The starting design is a nanobody that sits against a largely helical face of the bacterial addiction module toxin RelE.

Target sequence: MEIITKTQFEKDIKKLKKRRKDFPKLEVILQKLISGEGLEGSYRTHPLVGNWRPCWELHIEPDWLLIYYLDIEADQLILYRSGTHSDLF

Starting nanobody: EVQLVESGGGVVQPGGSLRLSCAASGFAFNVIRMYWYRQAAGIERELIASIFLNFGPSYVDSVKGRFTISRDNSENTMYLQMNSLRAEDTGLYYCATRPYLGGELLDVWGQGTLVTVSS

This is the structural model for those sequences.
Amino acid sequence: MEIITKTQFEKDIKKLKKRRKDFPKLEVILQKLISGEGLEGSYRTHPLVGNWRPCWELHIEPDWLLIYYLDIEADQLILYRSGTHSDLF
Amino acid sequence: EVQLVESGGGVVQPGGSLRLSCAASGFAFNVIRMYWYRQAAGIERELIASIFLNFGPSYVDSVKGRFTISRDNSENTMYLQMNSLRAEDTGLYYCATRPYLGGELLDVWGQGTLVTVSS
């Protein structure tokens, strides 16, 4: 499966590193997304609407989000954004 | 089967260069954080570098500016470019990772490749 990172996602990661976020949490989630294994309900994974289509959102932590699109037909995981609600909305 | 195989070690003079490779199989290489460790005789393994995705590498201070970690997702291979080598860089170099497989986070290590820096 190909991984595609949007430019803003890369900037978001730099910001999260400065904030010293627990990156192992994100790393495990990415591996779960690629494996096709189901996600725990605590991530509160759901599709986004409007201009965010066809993206999905999940919660790495209560105020740490990942916005992504998993395109099964294209065999791609596209990473759009990660950050707090304030960072993204 | 999950495997890591290091290569590229050898004998080199101080100031020289080596490029190590870590060939990976049996897990989703492209999203996983990859690590380089080294172990000198009589000392515990030391984490020296790591890389997440294709950006944001991390290094221990003793190798910053001399070593460069990189990855090639199309070849499932991680690299360590070692420049300006010093005698204290002598040791056994391991790659490592933690794949999430079968609902478990595993610890996977290679067998190591020997780097000797001597006059």
């Amino acid at each position: 499966m190909e991984i595609i990172t949007k430019t803003q996602f890369e900037k978001d990661i730099k910001k999260l590193k400065k904030r010293r976020k627990d990156f192992p949490k994100l790393e495990v989630i990415l591996q779960k997304l690629i494996s096709g294994e189901g996600l725990e309900g605590s991530y509160r994974t759901h599709p986004l609407v409007g201009n965010w289509r066809p993206c999905w959102e999940l919660h790495i932590e209560p105020d740490w989000l990942l916005i992504y699109y998993l395109d099964i037909e294209a065999d791609q995981l596209i990473l759009y954004r990660s950050g707090t609600h304030s960072d993204l909305f | 089967e999950v495997q890591l195989v290091e290569s590229g070690g050898g004998v080199v003079q101080p100031g020289g260069s080596l490029r190590l490779s870590c060939a990976a199989s049996g897990f989703a290489f492209n999203v996983i954080r990859m690590y380089w460790y080294r172990q000198a005789a009589g000392i515990e393994r030391e984490l020296i570098a790591s890389i997440f995705l294709n950006f944001g590498p991390s290094y221990v201070d003793s190798v910053k500016g001399r070593f460069t970690i990189s990855r090639d997702n199309s070849e499932n291979t991680m690299y360590l470019q070692m420049n300006s080598l010093r005698a204290e860089d002598t040791g056994l170099y391991y790659c490592a990772t933690r794949p999430y497989l079968g609902g478990e986070l595993l610890d996977v290590w290679g067998q190591g490749t020997l780097v000797t820096v001597s006059s």

Every structure and binding outcome here is a computed prediction, and none has been measured. Residues are numbered sequentially along each chain, not by an antibody scheme.

In the binder's CDR1 loop, Asn30 hydrogen-bonds to the backbone of target Met1, Val31 nestles among target Ile3, Leu30, Gln31 and Ile34, and Arg33 forms a salt bridge with target Glu27. In CDR2, Phe52 lies against target Leu26, Glu27 and Leu30, while Phe55 covers target Phe9, Glu10 and Ile13. From CDR3, Tyr100 and Leu105 meet target Val28. Each step edits the reference, meaning the best binder so far, beginning with this one.

Problem: What does Phe52Trp, a larger aromatic ring in CDR2, do?

Solution: Predicted affinity increases, and this variant becomes the reference. Tryptophan keeps target Leu26 and Glu27 and trades Leu30 for Phe23. Its broader ring probably covers this mostly hydrophobic patch more fully.

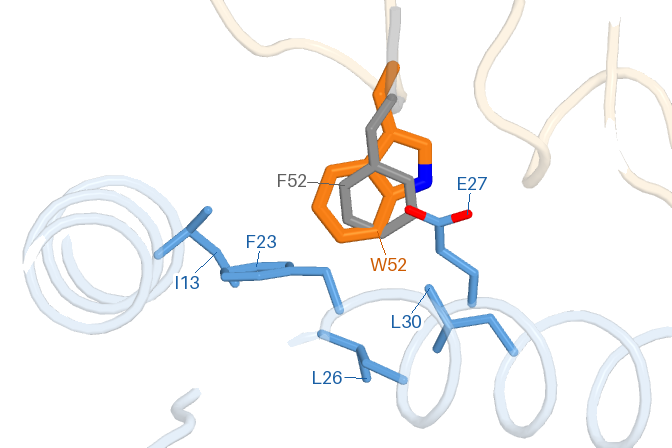
Phe52Trp, with the old side chain gray, the new one orange, and target Ile13, Phe23, Leu26, Glu27 and Leu30 blue. The close-ups each come from a single predicted structure, whose polar contacts are dashed; the text counts only contacts that most of the models share.

Problem: How does the conservative pair Arg33Lys+Leu105Ile fare?

Solution: It is disfavored by the calculation. Lys33 hydrogen-bonds to target Glu27 through a backbone contact but lacks arginine's salt bridge, while Ile105 sits closer to target Val28. The missing bridge may outweigh that packing, though the edits are not separated.

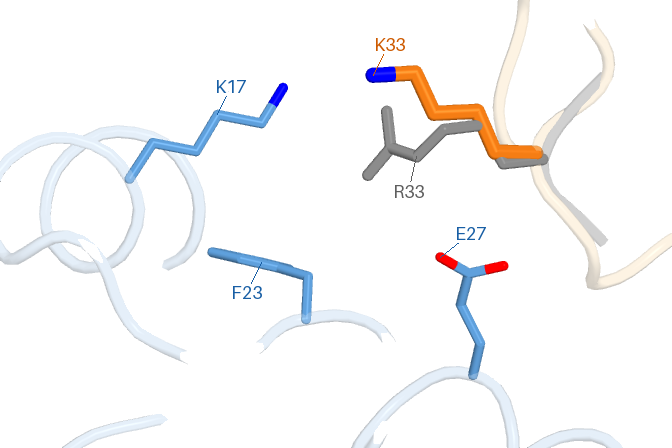
Arg33Lys beside target Lys17, Phe23 and Glu27.

Problem: What follows from Trp52Phe+Asn54Gln, both in CDR2?

Solution: The variant is predicted to bind more weakly. Phe52 reaches the same target residues as tryptophan, plus Leu30, and Gln54 gives up faint contacts with target Ile3, Thr5 and Glu10. These contacts explain little, but the result agrees with the earlier preference for tryptophan.

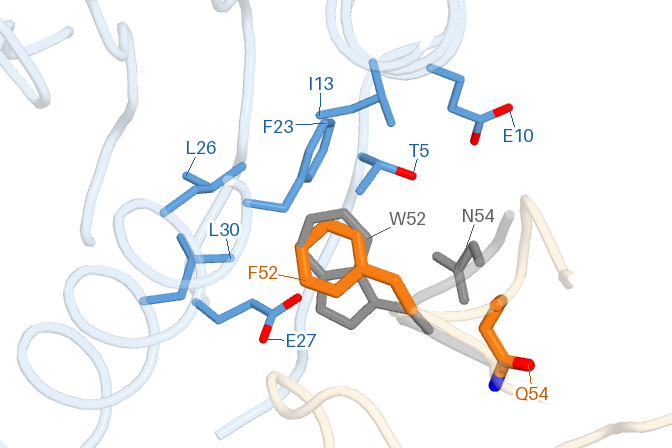
Trp52Phe+Asn54Gln with target residues including Thr5, Glu10, Phe23 and Leu30.

Problem: Arg33Asp+Pro99Asn reverses a CDR1 charge and replaces a CDR3 proline. What happens?

Solution: Predicted affinity decreases sharply. Asp33 puts a negative charge beside target Glu27, where the salt bridge was, so repulsion is a likely cause. The binder shifts, losing the Asn30 bond to target Met1 and the Val31 contacts with target Leu30 and Gln31, although others form. Position 99 only grazes target Gln31 either way.

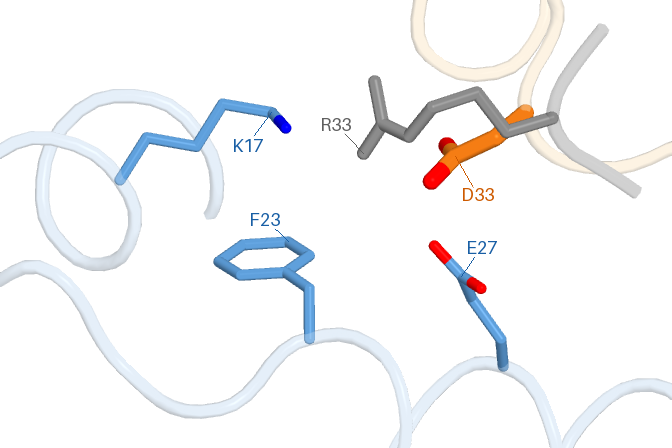
Arg33Asp near target Lys17, Phe23 and Glu27.

Problem: And Arg33Asp+Phe55Tyr, which pairs that reversal with a hydroxyl on a CDR2 ring?

Solution: This design is far less likely to bind, by the model, which cannot place it reliably. Asp33 may again repel target Glu27. Whether tyrosine suits the site of Phe55, against target Phe9, Glu10 and Ile13, remains open.

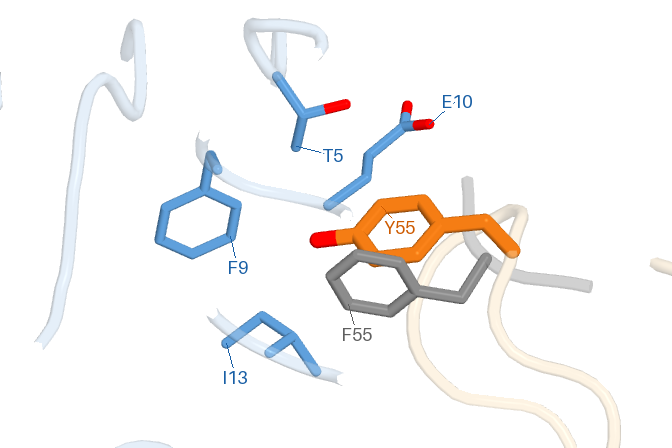
Phe55Tyr with target Thr5, Phe9, Glu10 and Ile13.

Problem: What if two aliphatic side chains become aromatic, in Val31Phe+Leu53Tyr?

Solution: The result is far inferior by the score, with no dependable structure to inspect. In the reference, Val31 is already surrounded by target Ile3, Leu30, Gln31 and Ile34, and Leu53 brushes target Ile3, Thr5, Leu30 and Leu79. Either ring could be too bulky.

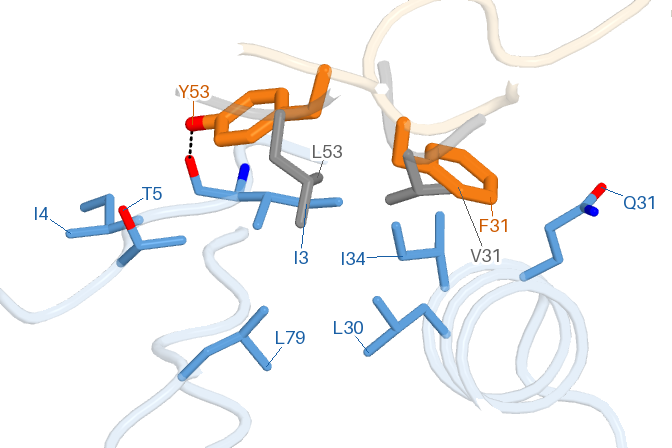
Val31Phe+Leu53Tyr among target residues including Ile3, Leu30, Ile34 and Leu79.

Problem: Where does Asn30Ser+Trp52Phe rank?

Solution: It falls below the reference in predicted affinity. The shorter Ser30 loses the hydrogen bond to target Met1. Phe52 still covers its hydrophobic patch, and Phe55 adds target Thr5. Both the missing bond and the smaller ring may contribute.

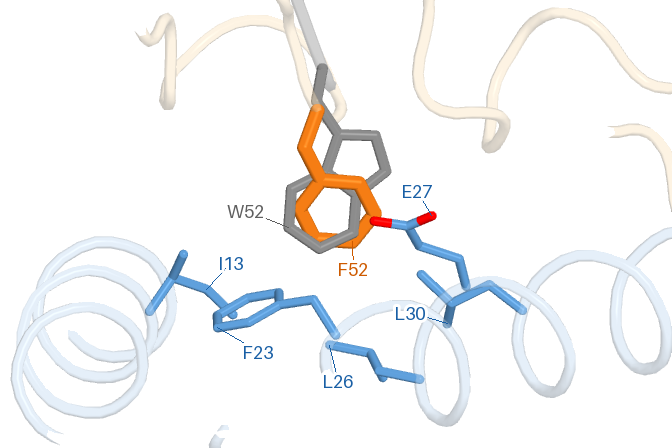
Trp52Phe against target Ile13, Phe23, Leu26, Glu27 and Leu30.

Problem: What comes of placing two acids in CDR2 with Gly56Glu+Ser58Asp?

Solution: The variant is predicted to bind more tightly, and both edits join Trp52 in the reference. Neither position held a steady contact in the previous reference. Now Asp58 forms a salt bridge with target Lys17, while Glu56 has no lasting partner. Complementing that lysine's charge plausibly explains the gain, though neither edit is tested alone.

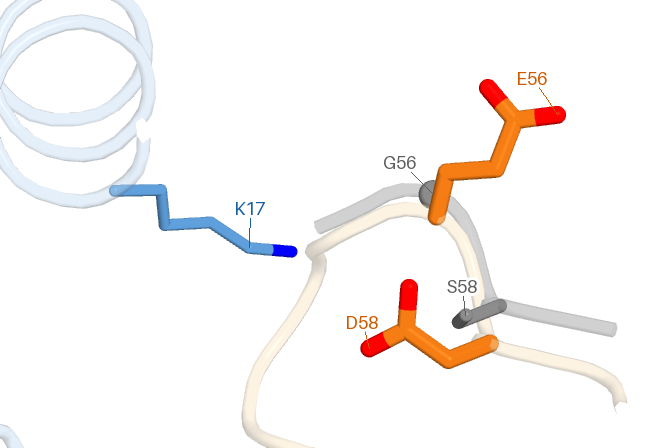
Gly56Glu+Ser58Asp with target Lys17.

Problem: How does Trp52His, a smaller and more polar ring, compare?

Solution: The calculation strongly disfavors it. In the reference, Trp52 spans target Phe23, Leu26, Glu27 and Leu30, and histidine retains only Glu27. A new hydrogen bond from Asn54 to target Glu10 apparently cannot replace the hydrophobic cover.

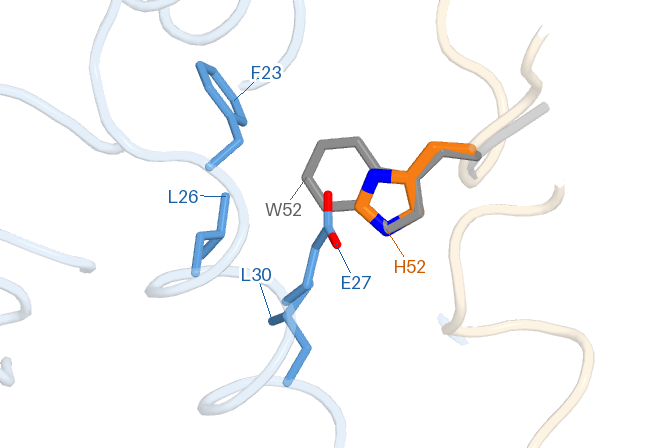
Trp52His beside target Phe23, Leu26, Glu27 and Leu30.

Problem: What is the effect of the polar replacements Leu53Gln+Pro99Thr?

Solution: Binding is predicted to be much weaker, and no trustworthy placement emerges. Leu53 rests on target Ile3 in the reference, while Pro99 hardly meets target Gln31. Glutamine may suit the nonpolar neighbor poorly, or losing proline may loosen CDR3.

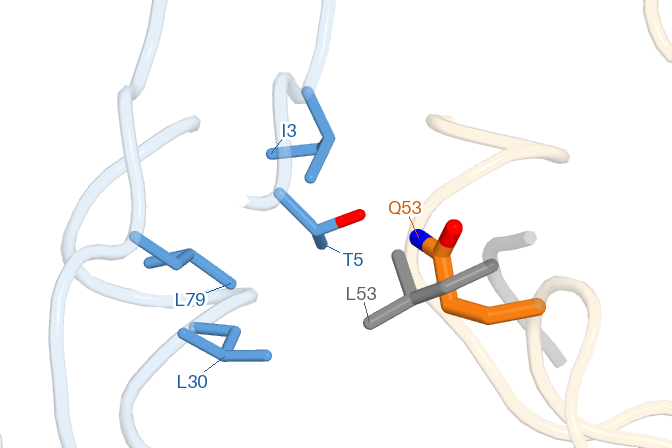
Leu53Gln with target Ile3, Thr5, Leu30 and Leu79.

Problem: Val31Leu+Leu105Tyr enlarges a side chain in both CDR1 and CDR3. Which way does it go?

Solution: Predicted affinity decreases steeply, leaving the binder's position uncertain. Leucine, like phenylalanine earlier, may overfill the Val31 site between target Ile3 and Ile34. Tyrosine could equally disturb the contact of Leu105 with target Val28.

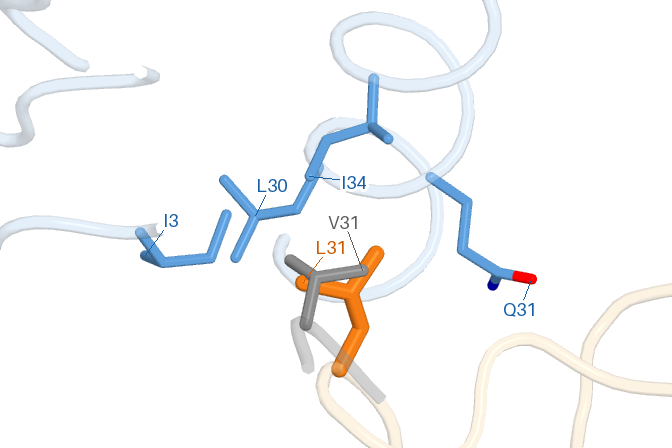
Val31Leu among target Ile3, Leu30, Gln31 and Ile34.

Problem: What should we expect of Asn30Gly+Arg98Asn?

Solution: By the model, this variant is much less likely to bind, and its complex is too uncertain to read. Both original residues make hydrogen bonds involving backbone atoms, Asn30 with target Met1 and Arg98 with target Gln31. This step alone cannot apportion the loss.

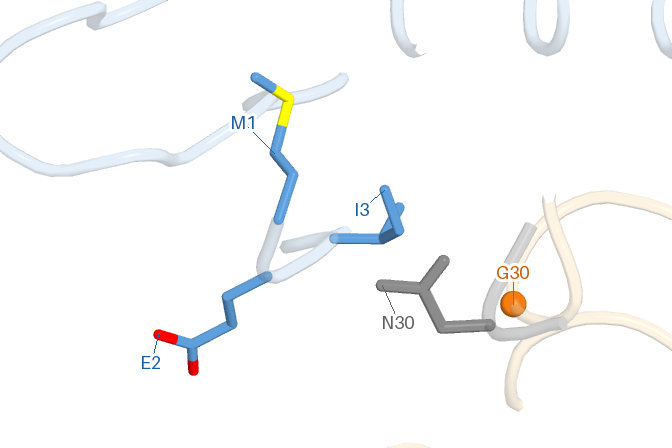
Asn30Gly next to target Met1, Glu2 and Ile3.

Problem: Asn30Ser+Arg33Lys preserves polarity and charge in CDR1. What results?

Solution: The design is inferior by the score. Ser30 lacks the bond to target Met1, and Lys33 only skims target Glu27. The bridge from Asp58 to target Lys17 also disappears. Side-chain reach and shape seem to matter beyond chemical class.

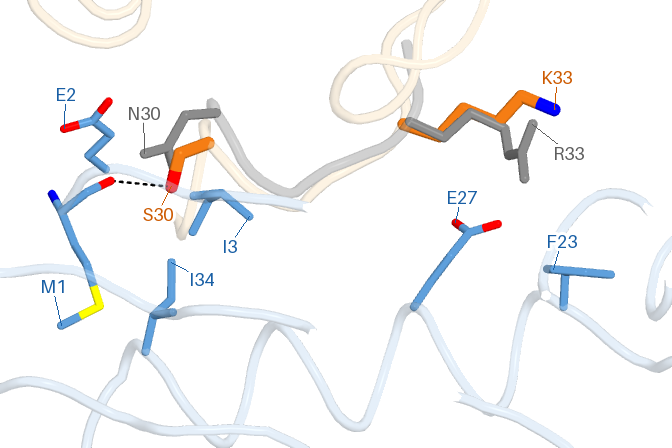
Asn30Ser+Arg33Lys with target residues including Met1, Ile3 and Glu27.

Problem: How about Asn30Asp+Trp52Phe?

Solution: Weaker binding is predicted. Aspartate resembles asparagine in shape but lacks its amide donor, and the bond to target Met1 goes. Phe52 keeps target Glu27 and Leu30 while losing Phe23 and Leu26. Asp58 also parts from target Lys17, although Asn54 gains a bond to target Glu10. Either edit could be responsible.

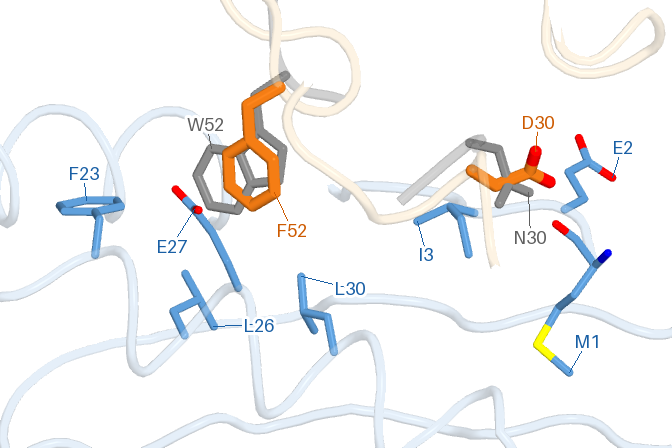
Asn30Asp+Trp52Phe with target residues including Met1, Phe23, Leu26 and Leu30.

Problem: What does Asn30Gly do by itself?

Solution: Predicted affinity decreases. Gly30 loses the bond to target Met1 and merely brushes Ile3, and the bridge from Asp58 to target Lys17 is lost too. This supports a role for the asparagine side chain. Since Asn30Gly+Arg98Asn fares much worse against the same reference, Arg98Asn probably carries its own cost.

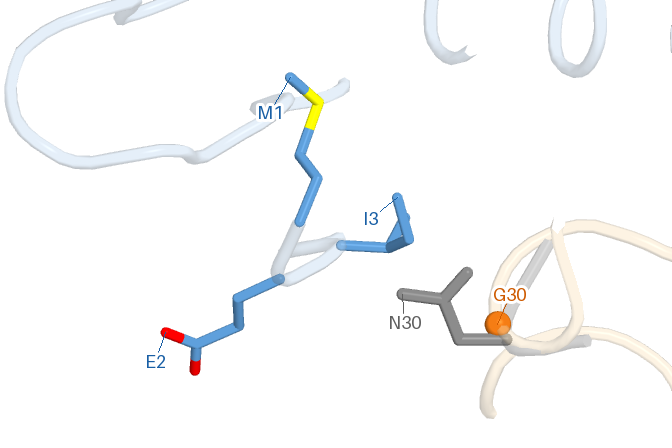
Asn30Gly beside target Met1, Glu2 and Ile3.

Problem: How is Arg33Phe+Asn54Gln received, with a ring in place of a charge?

Solution: It is disfavored by the calculation. Phe33 lies against target Phe23 and Glu27, with a backbone hydrogen bond to the latter, and Gln54 bonds to the backbone of target Ile3. These additions seem not to repay the lost salt bridge.

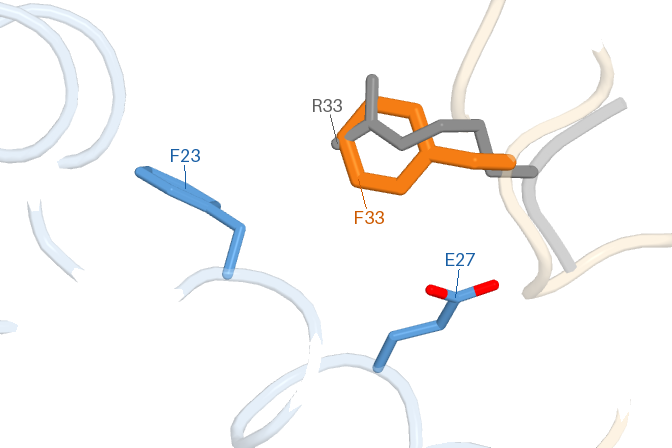
Arg33Phe with target Phe23 and Glu27.

Problem: What happens when Ile32Ser+Pro57Thr puts small hydroxyl side chains in CDR1 and CDR2?

Solution: Predicted affinity increases greatly, and both edits enter the reference. Their own contacts do not explain it: Ser32 touches target Gln31 less than isoleucine did, and Thr57 only grazes target Lys17, where proline had no steady partner. Elsewhere, Asn30 gains packing with target Ile3, Trp52 with target Ile13, and Phe55 with target Thr5. One or both edits may let the loops settle closer.

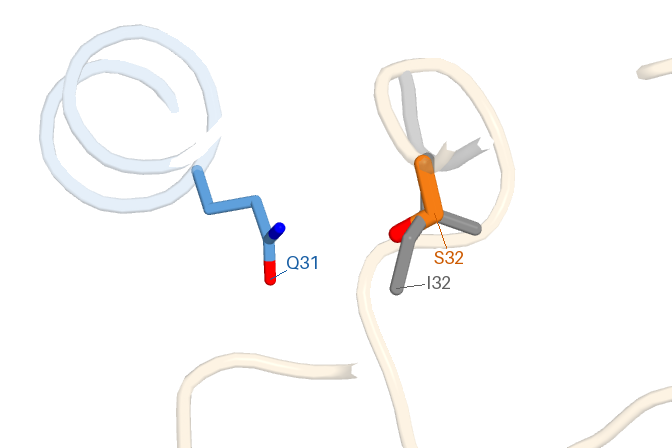
Ile32Ser beside target Gln31.

Problem: Ala28Leu+Trp52Val adds bulk in CDR1 and removes it in CDR2. What is the balance?

Solution: The variant is predicted to bind far more weakly. Leu28 extends alanine's contact with target Ile34 to Gln31 and Ser35. Val52, however, abandons the whole tryptophan patch except for a light touch on target Glu27. As with histidine, lost hydrophobic cover is the likely cause.

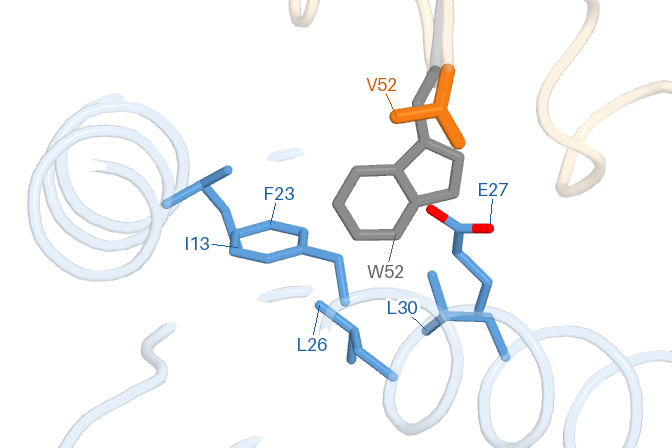
Trp52Val with target Ile13, Phe23, Leu26, Glu27 and Leu30.

Problem: Where does Ala28Gly+Arg98Tyr leave the binder?

Solution: It is far inferior by the score and has no reliable docking. Glycine removes the methyl group that meets target Ile34. Arg98 scarcely reaches target Gln31 in this reference, so its replacement might act through the shape of CDR3.

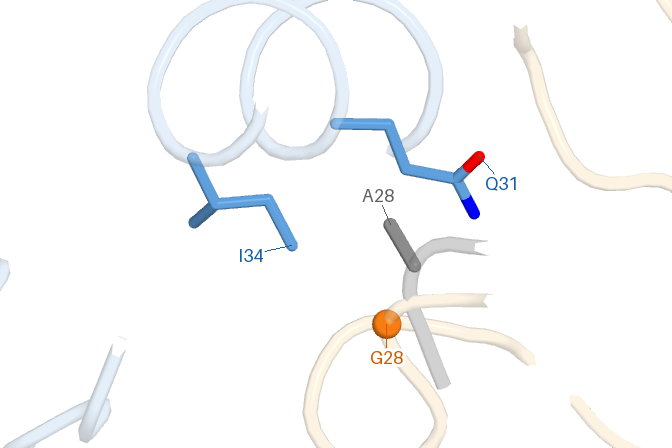
Ala28Gly near target Gln31 and Ile34.

The best design of the series carries Ile32Ser+Phe52Trp+Gly56Glu+Pro57Thr+Ser58Asp. The calculation strongly favors it over the start and models its interface with confidence.

Final nanobody: EVQLVESGGGVVQPGGSLRLSCAASGFAFNVSRMYWYRQAAGIERELIASIWLNFETDYVDSVKGRFTISRDNSENTMYLQMNSLRAEDTGLYYCATRPYLGGELLDVWGQGTLVTVSS

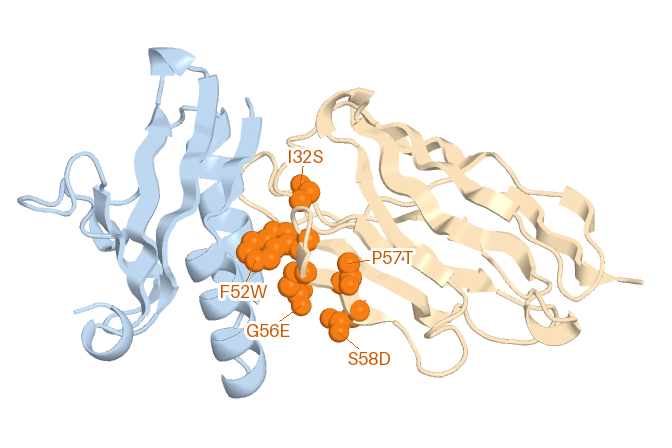
The final complex, with the target pale blue, the binder pale orange, and side chains that differ from the start as orange spheres.

Against this face of RelE, the predictions favor a hydrophobic center with matched charges around it. Binder position 52 does best with tryptophan, spread over target Ile13, Phe23, Leu26, Glu27 and Leu30. Val31, Leu53 and Phe55 supply further nonpolar packing, while Tyr100 and Leu105 cover target Val28. The favored polar residues are Asn30 for the backbone of target Met1, Arg33 for target Glu27, and acids at 56 and 58, both of which bridge to target Lys17 in the final model. Ser32 and Thr57 are favored as a pair, despite little direct contact.

The predictions argue most directly against a smaller or more polar side chain at binder position 52 and against removing the amide at 30. On the less certain evidence of paired edits, they also discourage replacing Arg33, especially with an acid, enlarging Val31, and replacing Leu53 or Arg98.